User: The target is a DUF4326 domain-containing protein from Pedobacter sp. BS3, and the binder is a nanobody, numbered sequentially.

Target: MLPAAIPVRVQRKRVKGWKIPENTVYVGRGSRWGNPFRVIQYSDKKWAIKTDGSDKCSEILTKHCHAVYDTKQEAVIDAIKCYGFWLLPYSHKEGSMMDFYQSMVVMDDALLSLKGKHLACWCGLDEQCHADLLLKLVNG

Starting nanobody: DVQLQASGGGSVQAGGSLRLSCVASQNISSFSYIGWYRQVPGSQRERVALILVDLIYYAGSVEGRFTISRDNAKNSIYLQMNNLKPEDSAVYYCRALKDSTYWGQGTQVTVSS

Predicted complex (target, then binder):
């Protein structure tokens, strides 16, 4: 009996002819799974987390992250934590006809669609990435 | 198939405490996310507390008063609710993600002035 393949991260590469492998989902910038909490270098030895300025991202950033970080690694760790809190439905949209119940079911279905699949992003395989959180979340 | 049974609700005076329990029919050690939600009649459900892998999140309105926890040996998920307020009155539901989405049936919490 053959063992099931273990889902892993895949690094998307900028080479002509590179194609996403079979059983792989792109989860980086531009996809619905992209991390809106971006680490930037604030000054020579300080890092910060930049967002899209939405109320949801701003609330999470203020509550769970620092204004400035002394290392890139600390900023990346907290950006991934903030991503985890961002990922699930926070509240219903103003004026939406879809109730909160239906939006949670849609999100759970989307997460489960990643189960058993490799996850691709631009991050190097030696870097911490929100894709690591997604892998653990859906594959256990 | 997983079933979640919620309990521990009841009536309490403001300032009181309650502990909600959610017992799973299967081993919960493999659950990826576990949460408590609440719903007031006429409103949509709102997220109260969440364990996402190893991260814990609380709604701002309950932070410092509520504590989510799990006991894998007892296949149980808990919500300890302290310093209860009338606005905490709601039906409380546990939710878990594993191979599918699972909801508990809910347990009523009523906080009187």

Reply: All structures and effects on binding discussed here are computed, not measured.

User: The first variant is Y33D/L55E. Binder Tyr33 in CDR1 packs on target Leu88 and Leu137, and Leu55 in CDR2 lies against target Lys81. Is this change predicted to favor binding?

Reply: No, it is strongly unfavorable, leaving no reliable pose. A carboxylate probably suits the two leucines poorly, although either substitution could be responsible.

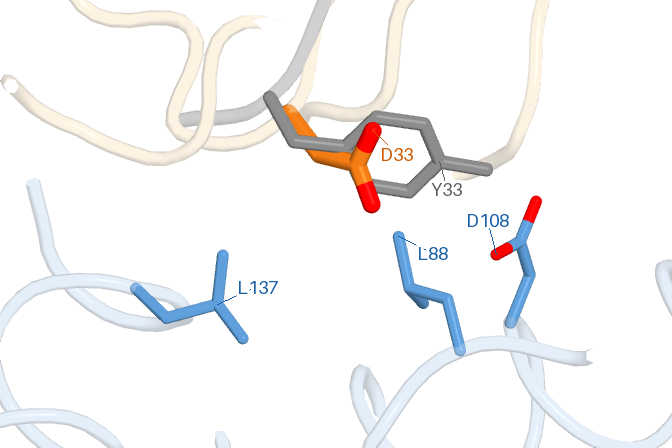
Y33D laid onto the earlier pose near target Leu88, Asp108 and Leu137, with the old side chain gray, the new one orange and target residues blue. In every panel, a dashed line is a polar contact in that particular model; the text follows the consensus of the predictions, so the two can differ.

User: In the binder, Ser32 touches target Leu137, beside Tyr33, while Ser100 in CDR3 grazes target Leu112. Does predicted binding survive S32V/Y33W/S100F intact?

Reply: No, it weakens sharply, and the nanobody cannot be placed confidently. All three side chains grow, so crowding is plausible, but I can't say where.

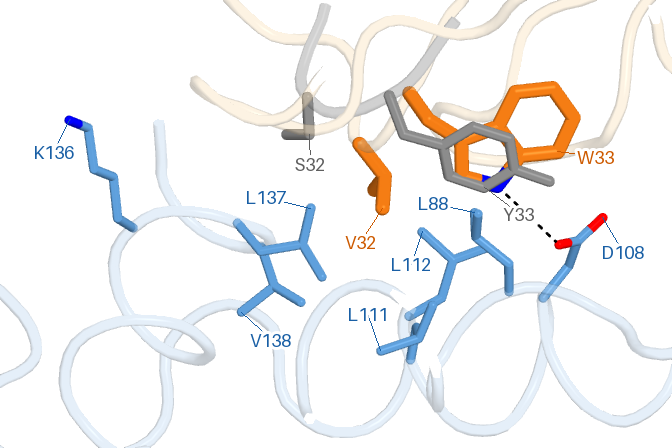
S32V and Y33W near target Leu88, Asp108 and Leu137.

User: Binder Leu97 in CDR3 rests on target Asp108, Leu111 and Leu112. Would I regret ordering L97I?

Reply: Probably; predicted binding gets far worse, with no dependable pose. Isoleucine is similarly hydrophobic but branches nearer the backbone, which suggests that this helical patch is sensitive to shape.

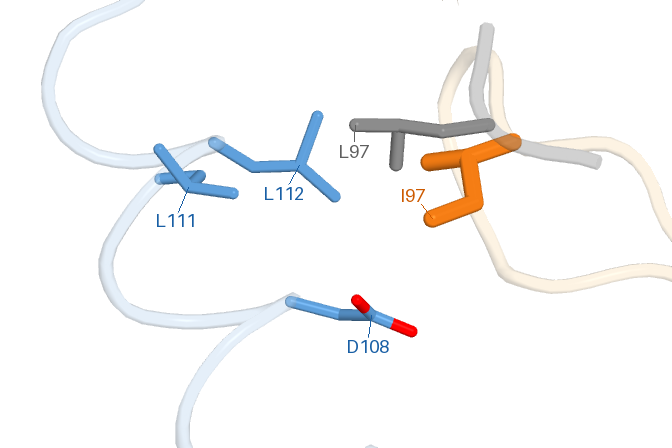
L97I beside target Asp108, Leu111 and Leu112.

User: Besides Tyr33, Y33F/I56L/Y57R changes two CDR2 residues: Ile56, which brushes target Phe85, and Tyr57, which packs on it. It would impair recognition. True?

Reply: True, predicted recognition is severely impaired and the pose is uncertain. Losing the hydroxyl at 33 or putting a charge beside Phe85 could each contribute.

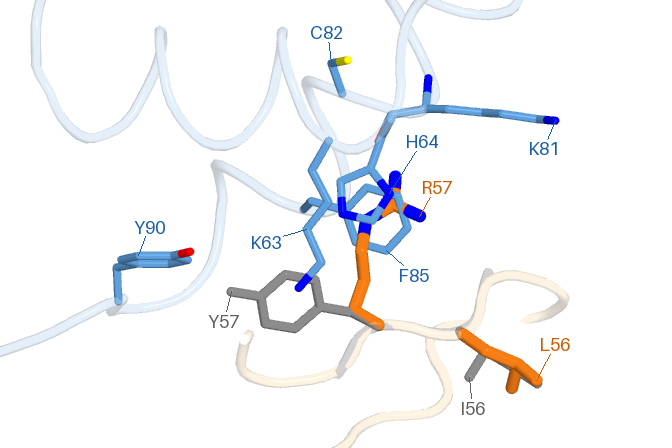
Y57R and I56L laid onto the earlier pose near target Lys81, Phe85 and Tyr90.

User: Y57M/D99S replaces that same tyrosine on Phe85, along with binder Asp99, which only skims target Leu112. Is it favorable?

Reply: No, it is predicted to be unfavorable. Met57 still meets Phe85, and Ser99 stays marginal. A ring may fit Phe85 better than a flexible chain, though the pair doesn't isolate that.

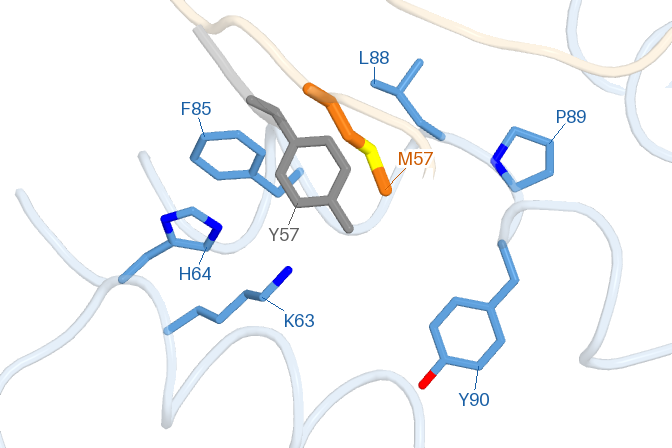
Y57M near target Phe85, Leu88 and Tyr90.

User: Binder Val53 in CDR2 contacts target Leu133, Lys136 and Leu137. Does binding hold up under Y33F/V53A/Y57R, which changes it and both tyrosines?

Reply: No, predicted binding falls steeply, with no credible pose. Alanine offers less surface for packing, but Y33F and Y57R also appeared together in an earlier large loss, so Val53's role remains unclear.

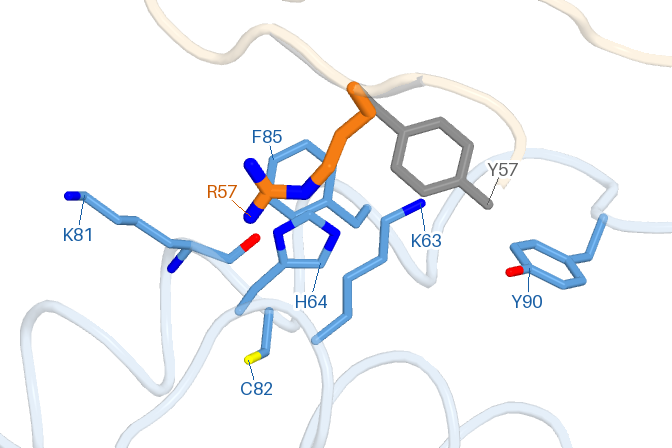
Y57R laid onto the earlier pose near target Lys81, Phe85 and Tyr90.

User: Binder Ser32 touches Leu137, Leu52 in CDR2 touches target Gly84 and Leu137, and Tyr57 touches Phe85. Is S32I/L52M/Y57F an order I'd regret?

Reply: No, it improves predicted binding and becomes the current lead. All three keep their partners, while Ile32 adds target Val138, Met52 adds Leu87 and Leu88, and Phe57 adds Leu88. Binder Tyr33 gains contact with Asp108, although Val53 leaves Leu133 and Trp103 leaves target Met104. Fuller coverage of the hydrophobic surface probably explains the gain, which belongs to the trio together.

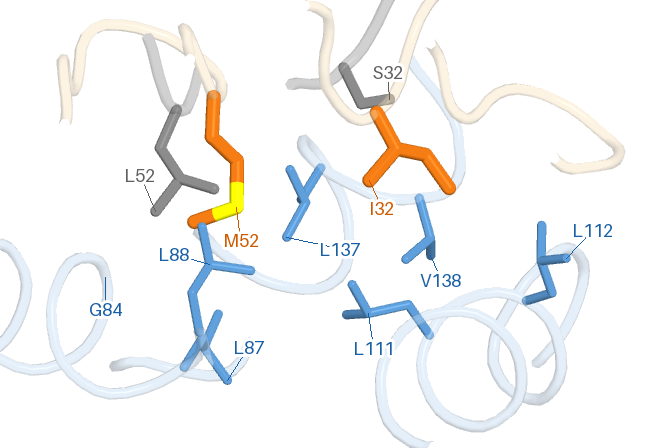
L52M and S32I among target Leu87, Leu88, Leu137 and Val138.

User: In the current lead, Leu55 packs on Gly84 and Phe85, Ile56 grazes Phe85, and Leu97 retains its three partners. Is it true that L55I/I56A/L97I would impair recognition?

Reply: True, the predicted loss is large, and no pose is trustworthy. L97I was very damaging alone in the starting design and may be enough to explain this.

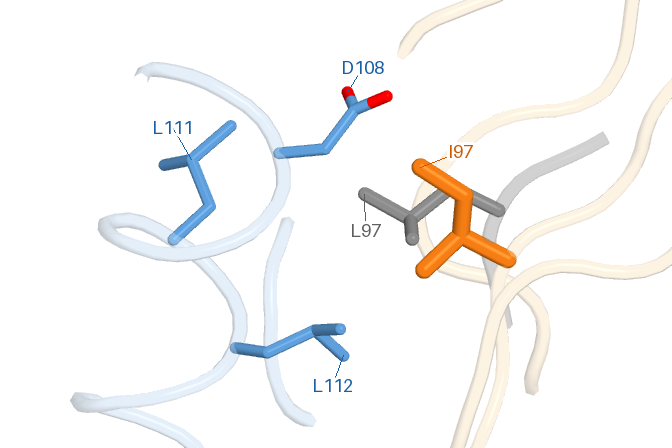
L97I near target Asp108, Leu111 and Leu112.

User: Binder Ile32 sits against Leu137 and Val138. Does I32Y favor binding?

Reply: No, it is predicted to be highly unfavorable, without a settled pose. Tyrosine may be too bulky for a spot that accommodates serine or isoleucine.

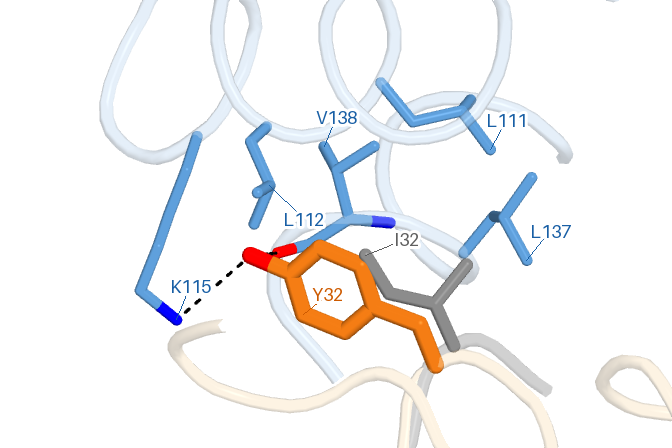
I32Y near target Leu111, Leu137 and Val138.

User: Binder Tyr33 now packs on Asp108 and hydrogen-bonds to it. Does binding come through Y33R intact?

Reply: No, it weakens greatly in the prediction, and placement becomes unreliable. Arginine could in principle pair with aspartate, but this largely hydrophobic neighborhood seems to prefer tyrosine's ring and hydroxyl.

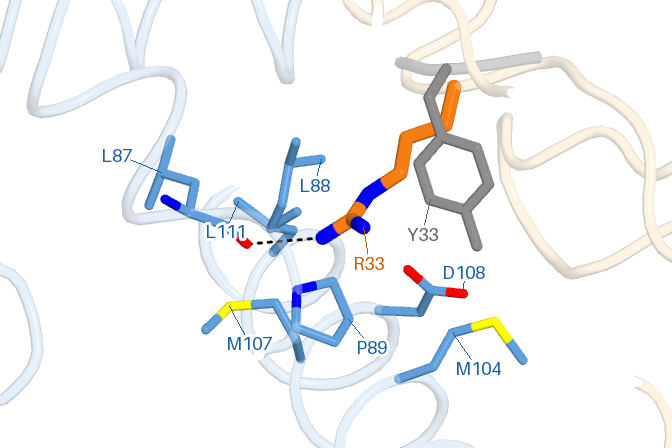
Y33R near target Leu88, Met104 and Asp108.

User: Binder Lys98 and Asp99 in CDR3 make only glancing contact with target Leu112 and Lys115. Would I regret K98Y/D99N?

Reply: No, predicted binding improves, making this the current lead. Both new residues remain peripheral, while Ile32 gains Leu111. Removing two charges may subtly resettle the loops, but the direct contacts don't explain the improvement.

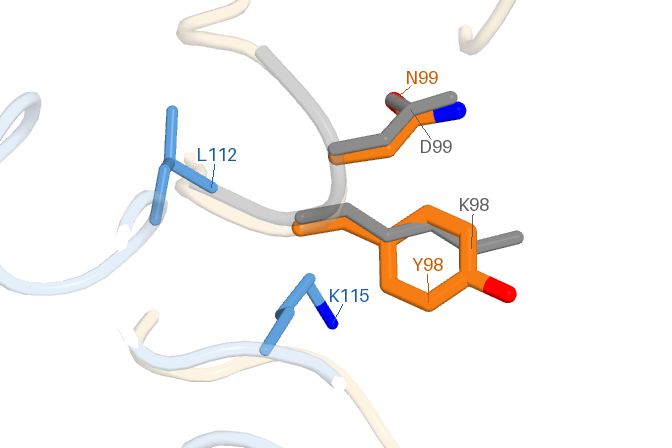
K98Y and D99N near target Leu112 and Lys115.

User: L55Q changes the binder leucine lying on Gly84 and Phe85. Recognition would suffer. True?

Reply: True, it is predicted to decline. Gln55 keeps Gly84 and hydrogen-bonds to the Lys81 backbone, but loses Phe85. Binder Ile32, Tyr33 and Gln44 also lose target Leu111, Leu88 and Met97, respectively. The polar bond apparently cannot make up for leucine's fit.

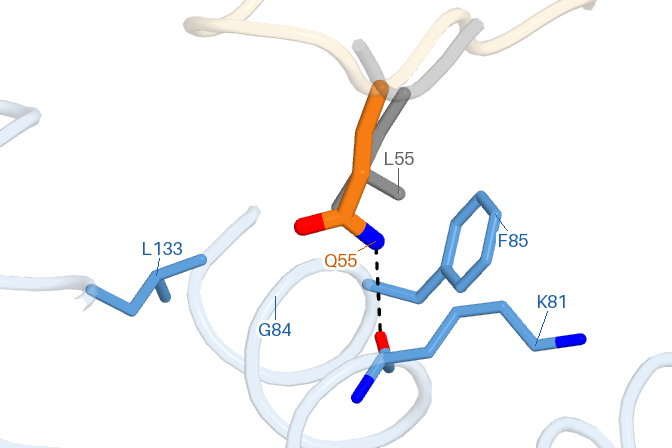
L55Q beside target Lys81, Gly84 and Phe85.

User: Is L55V, at that same contact with Gly84 and Phe85, a favorable change?

Reply: No, predicted binding is far worse. Val55 touches both residues, yet binder Phe57 loses Phe85, Ile32 loses Leu111 and Tyr33 loses Leu88. The shorter, beta-branched side chain may shift how the nanobody sits, so hydrophobicity alone seems insufficient.

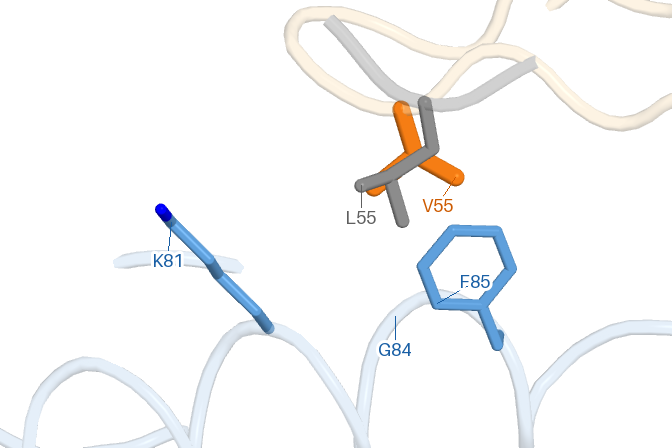
L55V beside target Lys81, Gly84 and Phe85.

User: Binder Leu97 still covers Asp108, Leu111 and Leu112. Does binding withstand L97W?

Reply: No, predicted binding drops heavily, with no convincing pose. The indole is probably too large for a site that appears closely matched to leucine.

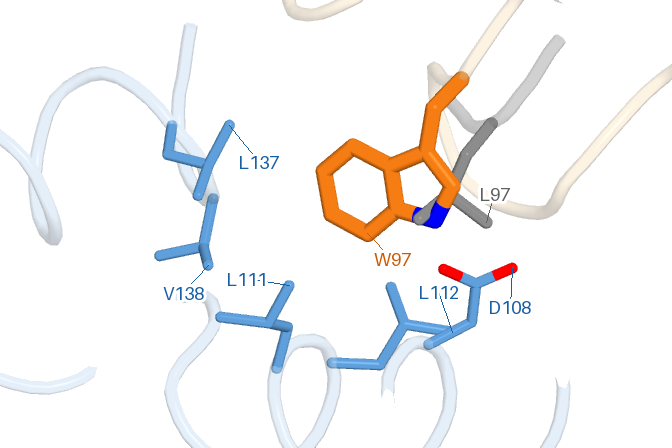
L97W near target Asp108, Leu111 and Leu112.

User: Is L97Y, facing those same three residues, something I'd regret ordering?

Reply: Probably; predicted binding is much poorer and the pose again uncertain. Since isoleucine and both aromatics fare badly, the site likely selects for leucine's shape as well as its size.

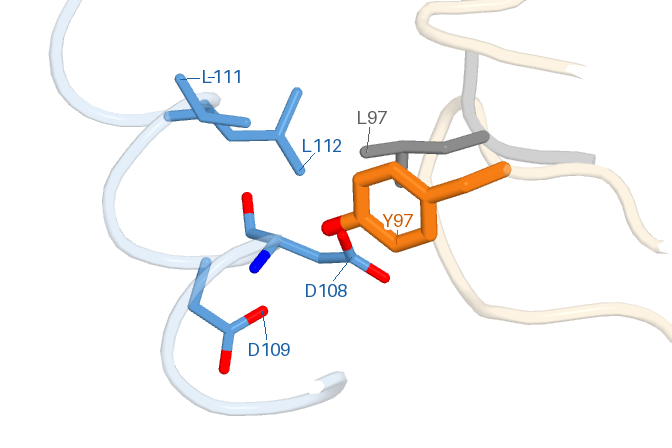
L97Y near target Asp108, Leu111 and Leu112.

User: Binder Arg95 in CDR3 packs on target Met104 and forms a salt bridge with Asp108. R95K would impair recognition. True?

Reply: Not true; predicted recognition improves, and this becomes the current lead. Lys95 preserves both interactions. Binder Gln44 gains packing on target Tyr101, while binder Thr101 loses its hydrogen bond to Asp108. The smaller charged group may fit more easily, though the contacts give no clear reason.

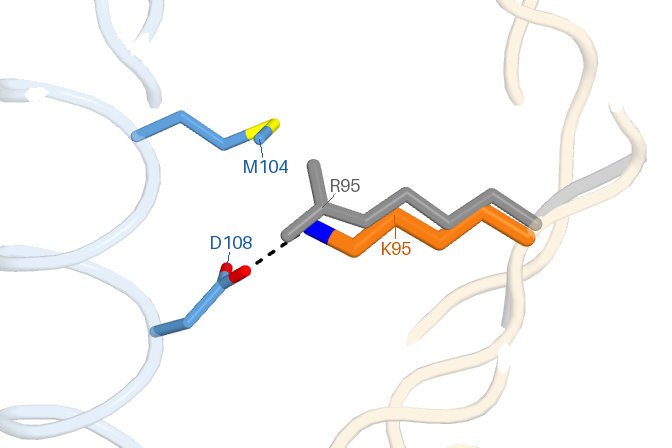
R95K beside target Met104 and Asp108.

User: Binder Phe57 packs on Phe85 and Leu88. Is restoring tyrosine with F57Y favorable?

Reply: No, the prediction is unfavorable. Tyr57 keeps Leu88 and hydrogen-bonds to target Ser91, but leaves Phe85, and binder Met52 loses Leu87. New contacts from binder Arg47 to Leu88 and Asp54 to Lys136, the latter a salt bridge, don't compensate. The hydroxyl may draw the ring away from better packing.

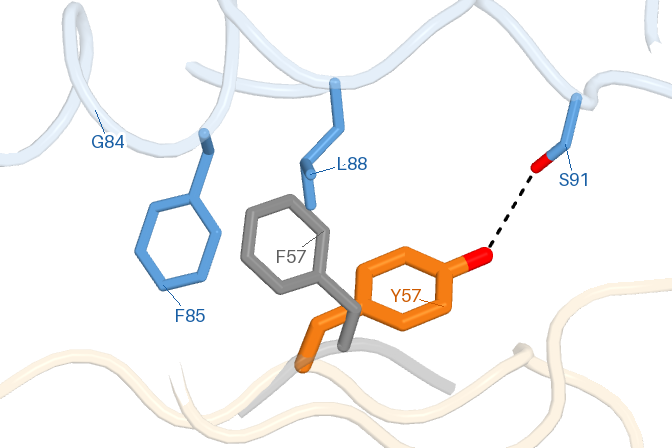
F57Y near target Phe85, Leu88 and Ser91.

User: Which design is best overall, and what does this target want?

Reply: The best carries S32I/L52M/Y57F/R95K/K98Y/D99N. It has a confidently modelled interface and is predicted to bind far better than the start.

Final nanobody: DVQLQASGGGSVQAGGSLRLSCVASQNISSFIYIGWYRQVPGSQRERVALIMVDLIFYAGSVEGRFTISRDNAKNSIYLQMNNLKPEDSAVYYCKALYNSTYWGQGTQVTVSS

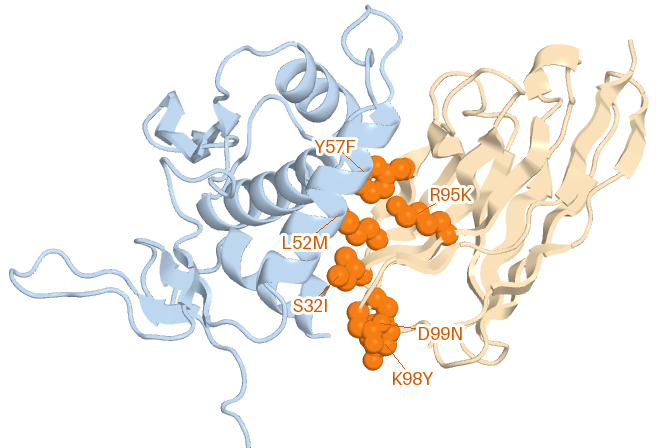
The whole final complex, with the target pale blue, the binder pale orange and side chains that differ from the start as orange spheres.

The predictions favor closely fitted hydrophobic side chains over the target's helices and adjoining loop: binder Leu55 on Gly84 and Phe85, Phe57 on Phe85 and Leu88, and Leu97 on Leu111 and Leu112. Ile32 and Met52 extend that coverage around Leu137, though their individual benefits are unresolved, as are those of peripheral Tyr98 and Asn99.

Target Asp108 is the polar anchor, taking a hydrogen bond from binder Tyr33 and a salt bridge from position 95, preferably lysine. The framework also contributes, though it was never varied: Tyr37 and Trp103 pack on target Met104, Gln44 and Arg47 hydrogen-bond to target loops, and Glu63 pairs with target Lys63.

The predictions argue against replacing Tyr33, aromatic bulk at 32 or 97, beta-branching at 55 or 97, and trading packing on Phe85 for a hydrogen bond.